Interviewer: The target is the LtfC/p132/Gp6 beta-sandwich domain-containing protein, with this sequence: MIGNVAIVDRINLIQGQDLAHRWDVPAGDGLPAGTTVTLYMYSHNFSETLGIWPSIDVDTSGASFFIEAEDLEPIPAGARFRVYLIYPDSPKPRLVWILGTVSRQG

The starting binder is a nanobody, numbered sequentially along its chain: QVQLVESGGGLVQAGGSLRLSCAVSGRTSSVFIMGWFRQAPGKEREFVAGIVWTDGDTYVADSAKGRFTISRDNAKNSVYLQMDSLKPEDTALYYCAAIDKSKGSRMKDEKKYSYWGQGTQVTVSS

Folding the sequences together gives this model.
């Protein structure tokens, strides 16, 4: 297979609830020190960026996120998300690690 | 912990150009997003443009699309706002601002910006 294959996942939001989540990398060498991990949320057709959050913690095993409920309030069901990695060493490739959709239970 | 200093403002005729600079110092590693805001007399402060510090992705407000360009120089810890085809309604005090890495949100949400510069005046004469 040529090219990166992202993990497909889903983010479920509940009104008033914070989003606390960690994505782990598969077994292997892990994430190099200096890797940045950023979560983007988009409108369903990607025409608008709805929010951008950095990971609160990145280590060799993965990355964690904490997003307050207030910041998630305007994110509708059907929104799209992507988690990007930027590796630290030249040419500093940017890869889509995780992608999917947002669902809501309130 | 992060200091922001704007420069490059001034008086310019309509149709002209200016380049604003924002020097970032202190704990620069804690910067996630840099933004430019502006406030005209008697108006609320509004988002102009923003950039994700690590990714380089840029966002420009509709009122400035096609005319303003935001860029960065991470080696110099600086952000720039190139303003072309200036109009009298662009007259405002322009602020550089930053979102700390501990936060995130919609780039236009000024309440999420923890660090602000003093502002630099841009005046566009007709």
């Amino acid at each position: 297979m040529i090219g990166n294959v992202a993990i497909v996942d889903r983010i479920n939001l509940i009104q008033g609830q914070d989003l606390a989540h960690r994505w782990d990398v598969p077994a292997g060498d892990g994430l190099p020190a200096g890797t940045t991990v950023t979560l983007y949320m988009y409108s369903h057709n990607f025409s608008e960026t709805l929010g951008i959050w950095p990971s609160i913690d990145v280590d060799t095993s993965g990355a964690s996120f904490f997003i307050e409920a207030e910041d998630l309030e305007p994110i509708p069901a059907g929104a799209r998300f992507r988690v990007y990695l930027i590796y630290p060493d030249s040419p500093k490739p940017r890869l889509v690690w995780i992608l999917g959709t947002v669902s809501r239970q309130g | 912990q992060v200091q922001l200093v704007e420069s490059g403002g001034g008086l310019v005729q309509a149709g002209g150009s200016l380049r604003l600079s924002c020097a970032v110092s202190g704990r620069t590693s804690s910067v996630f997003i840099m933004g430019w805001f502006r406030q005209a007399p008697g108006k609320e402060r509004e988002f102009v443009a923003g950039i994700v510090w690590t990714d380089g992705d840029t966002y420009v407000a509709d009122s400035a699309k096609g005319r303003f360009t935001i860029s960065r120089d991470n080696a110099k810890n600086s952000v720039y706002l190139q303003m072309d085809s200036l109009k009298p309604e662009d007259t405002a005090l322009y602020y550089c601002a930053a979102i700390d890495k501990s936060k995130g949100s919609r780039m236009k949400d000024e309440k999420k910006y923890s660090y602000w510069g003093q502002g630099t005046q841009v005046t566009v004469s007709s």

Designer: The structures are all predictions, and every statement about binding is calculated from their interfaces rather than measured.

Interviewer: What does S to G at position 105, in the binder's CDR3, do?

Designer: Computed binding goes up, and this variant becomes the current lead. Serine and glycine both make a backbone-to-backbone hydrogen bond with target I52, so that contact doesn't explain the gain. Shedding the side chain may let the loop settle more comfortably against the target's strand.

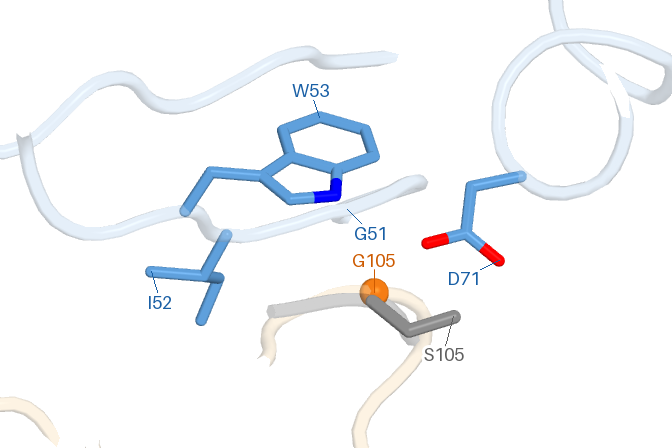
S to G at position 105 near target G51, I52, W53 and D71, with the old side chain in gray, the new in orange and target residues in blue. Only one of the repeated predictions is pictured each time, with dashes for its possible hydrogen bonds; the description keeps to bonds found in a majority of the models.

Interviewer: What about G to E at position 105?

Designer: The predicted effect is strongly negative. The backbone bond to target I52 survives, but glutamate brings a negative charge close to target D71, where repulsion is likely. Binder R106 also loses the salt bridge it makes with target E48 in the current lead. Glycine stays.

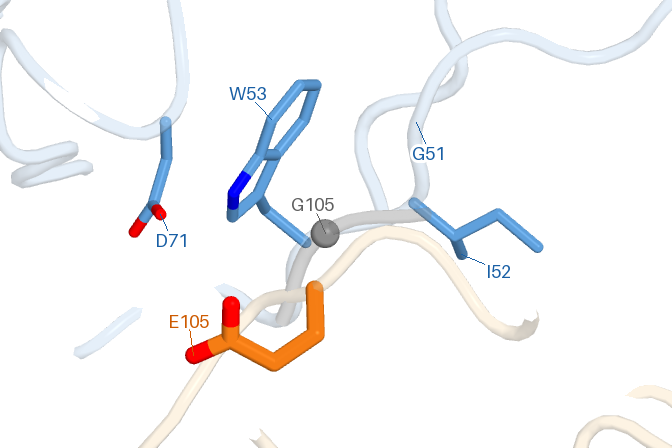
G to E at position 105, with target G51, I52, W53 and D71.

Interviewer: And G to I at position 104, next door?

Designer: That is expected to hurt badly. Glycine only brushes target I52, W53, P54 and D71. With isoleucine the complex can't be modelled reliably, so there are no new contacts to interpret. A branched side chain may not fit, or the loop may need glycine's backbone freedom.

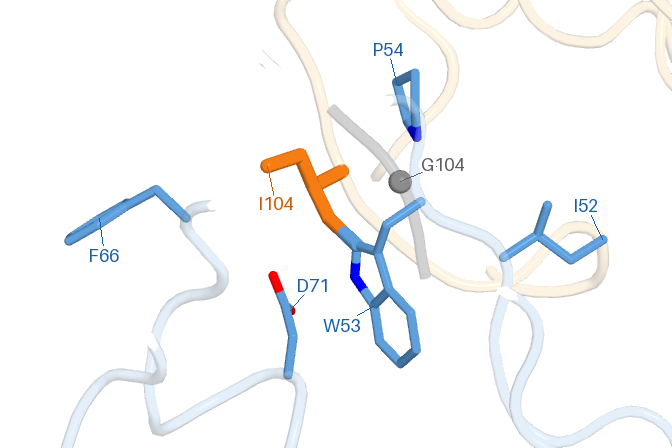
G to I at position 104, with target I52, W53, P54, F66 and D71.

Interviewer: How does G to M at position 105 fare?

Designer: Computed binding goes down sharply. Methionine keeps the backbone bond to target I52 and rests against target D71, while binder I33 loses its contact with I52. Since methionine is uncharged, the difficulty here probably includes bulk, which may push neighboring parts of the binder out of place.

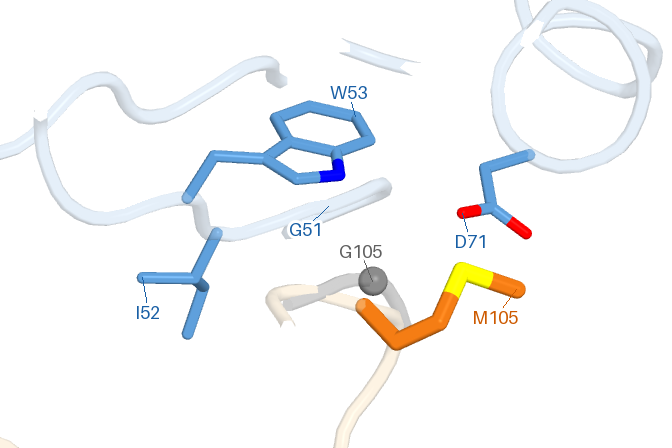
G to M at position 105, with target G51, I52, W53 and D71.

Interviewer: In CDR2, what comes of D to E at position 55?

Designer: Predicted binding is essentially unchanged, so the current lead keeps aspartate. Both acids form a salt bridge with target R94 and lie against target Y40 and I86. The longer glutamate moves its hydrogen bond from Y40 to target T38. Elsewhere, binder D57 gains close contact with Y40, and binder R106 loses its bridge to target E48. The site seems to accept either length of acid.

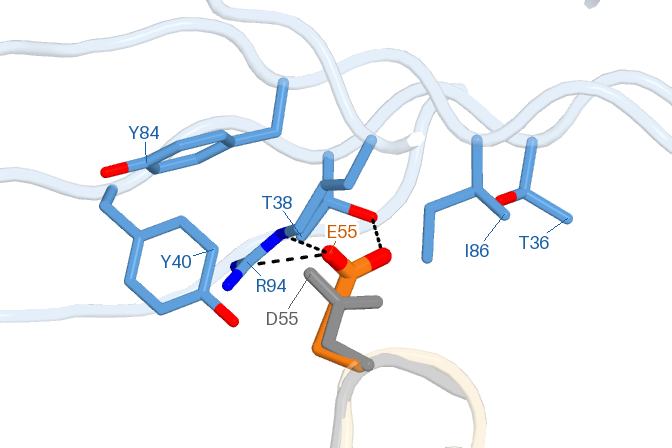
D to E at position 55, with target T36, T38, Y40, Y84, I86 and R94.

Interviewer: Back in CDR3, what follows from K to W at position 103?

Designer: It is computed to be highly unfavorable. Lysine only grazes target P54, and tryptophan grazes P54 and target E68. Such faint contacts don't account for the drop, though the large ring may disturb the loop's shape.

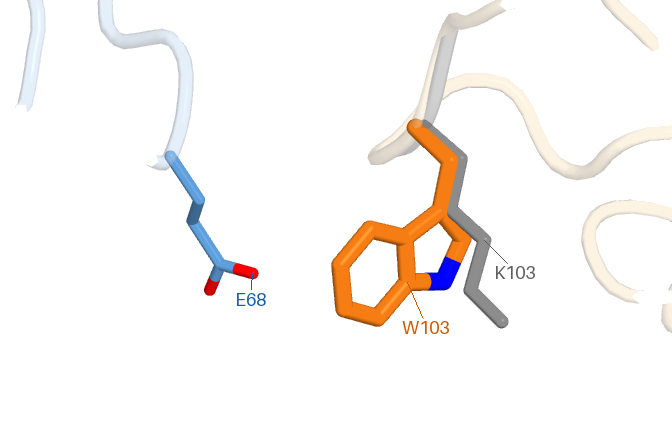
K to W at position 103, with target E68.

Interviewer: What is the effect of Y to L at position 59, in CDR2?

Designer: Computed binding goes down. Tyrosine lies against target T49 and I52, whereas leucine makes no lasting contact with the target. Binder R106 picks up contact with target L50, and binder M107 with I52, but these evidently don't compensate. Leucine probably lacks the reach and flat face of the ring.

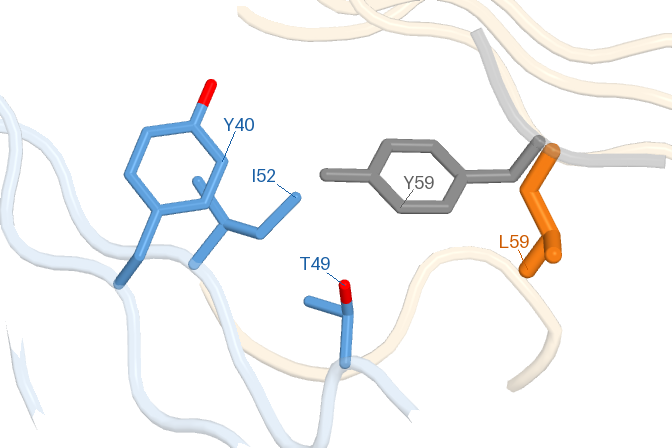
Y to L at position 59, with target Y40, T49 and I52.

Interviewer: And F to S at position 32, in CDR1?

Designer: The substitution is expected to hurt a great deal. Phenylalanine nestles against target T38, I52, W53 and P54, while serine only skims P54. The changes spread: binder Y59 leaves target T49 and I52, binder R106 loses its bridge to target E48, and binder D109 comes near the similarly charged target D71. That suggests the ring anchors the whole arrangement.

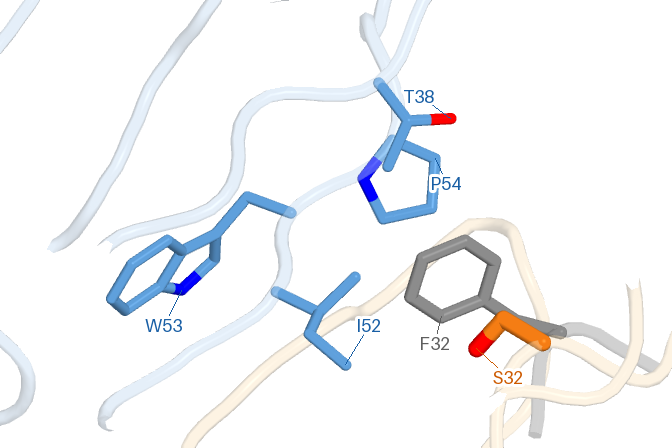
F to S at position 32, with target T38, I52, W53 and P54.

Interviewer: What happens with G to L at position 105?

Designer: Computed binding goes down steeply. Like methionine, leucine retains the backbone bond to target I52, presses against target D71 and costs binder I33 its contact with I52. The bridge from binder R106 to target E48 goes too. Glycine outperforms serine, glutamate, methionine and leucine here, which points to little room for any side chain.

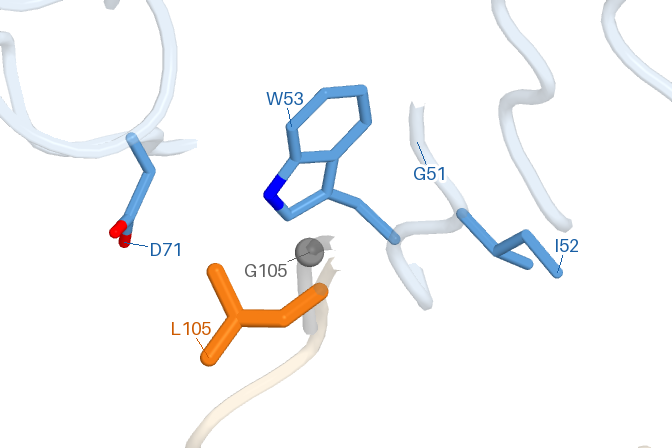
G to L at position 105, with target G51, I52, W53 and D71.

Interviewer: How about D to Y at position 55?

Designer: The predicted effect is negative, and large. Tyrosine still touches target Y40, I86 and R94, and it trades the hydrogen bond to Y40 for bonds to target T36 and T38. But it cannot form the salt bridge with R94. Given that glutamate is tolerated, the negative charge is probably what matters, although the ring's size may contribute.

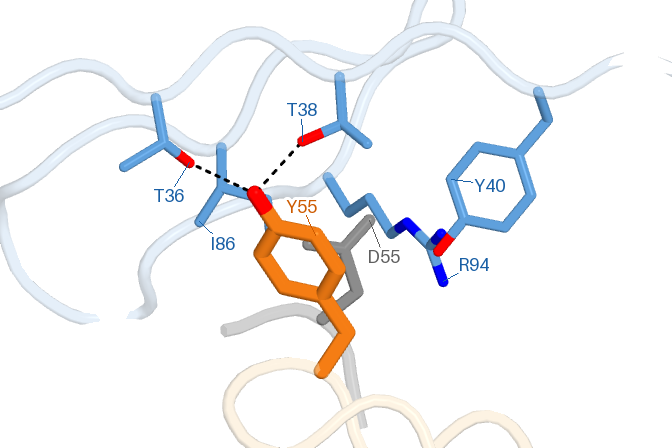
D to Y at position 55, with target T36, T38, Y40, I86 and R94.

Interviewer: What does F to Y at position 32 do?

Designer: That is computed to be very unfavorable. Tyrosine adds only a hydroxyl to the ring that sits against target T38, I52, W53 and P54, yet no dependable bound structure emerges. The reason is therefore uncertain, but this largely nonpolar patch may offer the hydroxyl neither space nor a partner.

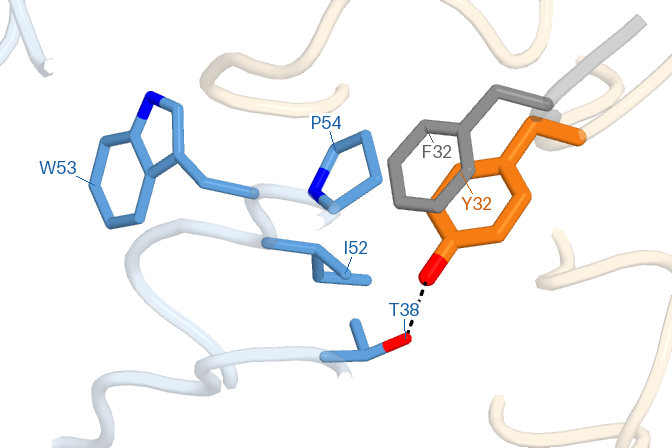
F to Y at position 32, with target T38, I52, W53 and P54.

Interviewer: And D to F at position 57, in CDR2?

Designer: It is expected to hurt. Aspartate hydrogen-bonds to target Y40 and pairs with target R94. Phenylalanine gives up both to lie against Y40, T49 and I52 on the target, and binder Y59 loses its hold on the latter two. Binder R106 and M107 gain contact with target L50 and I52, respectively. The ring seems to take over a surface already covered, at the price of useful polar bonds.

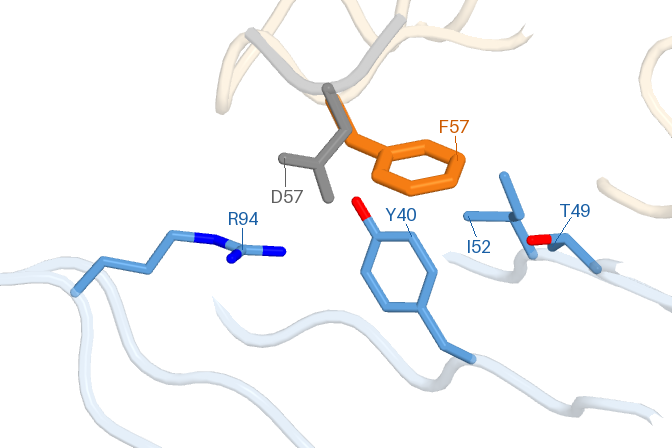
D to F at position 57, with target Y40, T49, I52 and R94.

Interviewer: What is the result of Y to W at position 59?

Designer: Computed binding goes down. Tryptophan preserves tyrosine's contacts with target T49 and I52, reaches target Y40 and adds a hydrogen bond to T49, so the contacts alone don't explain the loss. With leucine also falling short, tyrosine's particular size and shape may fit best.

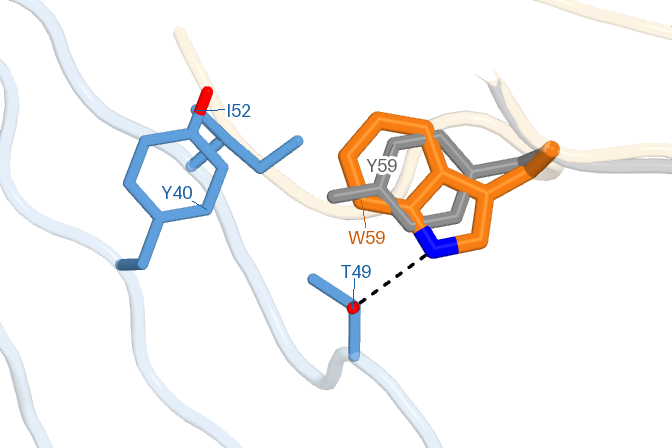
Y to W at position 59, with target Y40, T49 and I52.

Interviewer: In CDR3, how does K to Y at position 112 turn out?

Designer: The predicted effect is about neutral, and lysine is retained. Its salt bridge with target D71 gives way to a hydrogen bond and close contact between tyrosine and the same aspartate, which may be a fair exchange. Binder R106 again loses its bridge to target E48, so that pairing appears not to be decisive.

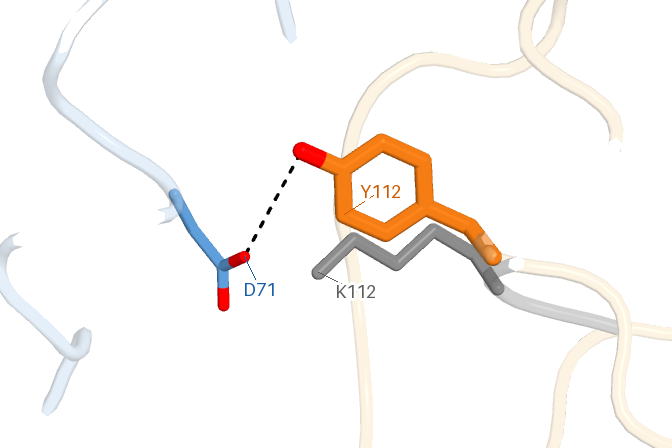
K to Y at position 112, with target D71.

Interviewer: What about K to G at position 103?

Designer: This is expected to help, and the variant becomes the current lead, with glycine at 103 and 105. Lysine has just a faint contact with target P54, and glycine is similarly marginal against target W53 and P54, so no new bond explains the gain. Taken with the tryptophan result, it suggests that the loop benefits from less bulk or more flexibility here.

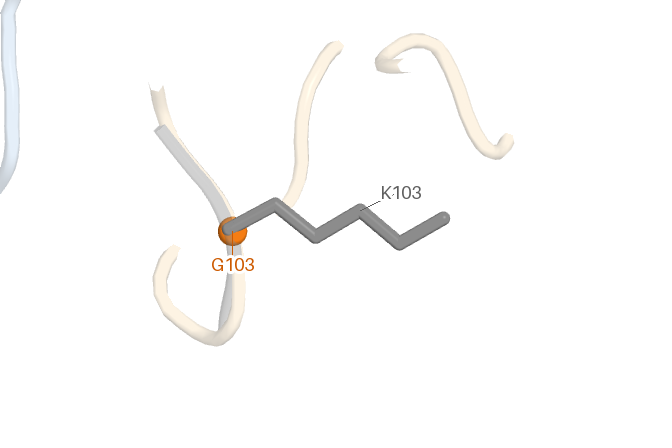
K to G at position 103, with no target residue close enough to be drawn.

Interviewer: And S to A at position 114, further along CDR3?

Designer: Computed binding holds about level, so serine stays. Neither residue makes a consistent contact with the target, and removing a hydroxyl away from the interface plausibly matters little.

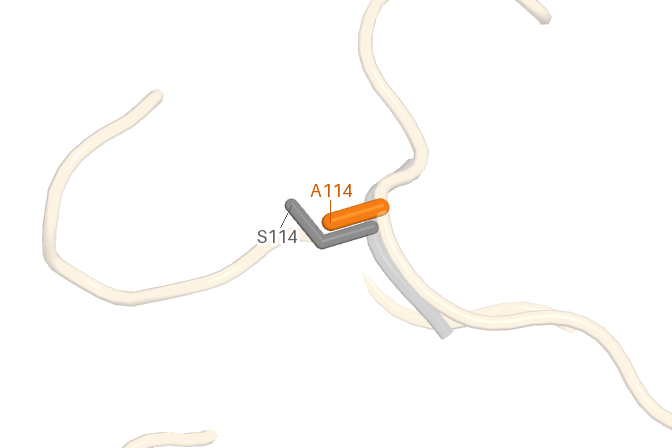
S to A at position 114, with no target residue near enough to be shown.

Interviewer: What does M to I at position 107, also in CDR3, do?

Designer: It is computed to be favorable, and the substitution is carried forward. Methionine hardly reaches target I52, whereas isoleucine sits firmly against it. Binder Y59 also gains a hydrogen bond to target T49. The stiffer, branched side chain probably makes a better hydrophobic match for I52.

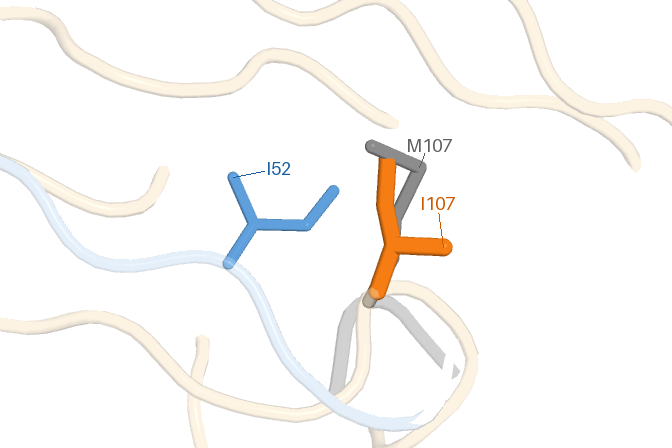
M to I at position 107, with target I52.

Interviewer: Which design is best overall?

Designer: The one combining K to G at position 103, S to G at position 105 and M to I at position 107. Its predicted binding is far better than the starting nanobody's, and its interface is modelled with confidence. Its sequence is: QVQLVESGGGLVQAGGSLRLSCAVSGRTSSVFIMGWFRQAPGKEREFVAGIVWTDGDTYVADSAKGRFTISRDNAKNSVYLQMDSLKPEDTALYYCAAIDKSGGGRIKDEKKYSYWGQGTQVTVSS

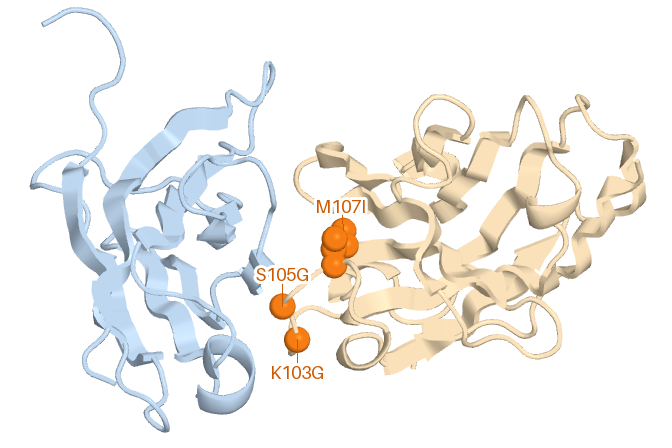
The whole final complex, with the target in pale blue, the binder in pale orange and the side chains that differ from the start as orange spheres.

Interviewer: So what does this target want from a binder?

Designer: The predictions favor a close, hydrophobic fit around target I52, supplied by binder F32, I33, V52, Y59 and I107, though I33 and V52 are untested by substitution. Position 32 does best with phenylalanine, 59 with tyrosine and 107 with isoleucine. In CDR3, the predictions prefer glycine at 103, 104 and 105, with the backbone of 105 hydrogen-bonded to target I52.

They also favor acids facing target R94 and Y40: aspartate or glutamate at binder position 55, and aspartate at 57. Target D71 accepts either lysine or tyrosine at binder position 112, and the bridge from binder R106 to target E48 seems dispensable.

The changes to avoid, by these predictions, are bulky side chains at 103 to 105, negative charge near target D71, aromatic rings in place of the CDR2 acids, serine or tyrosine at 32, and leucine or tryptophan at 59.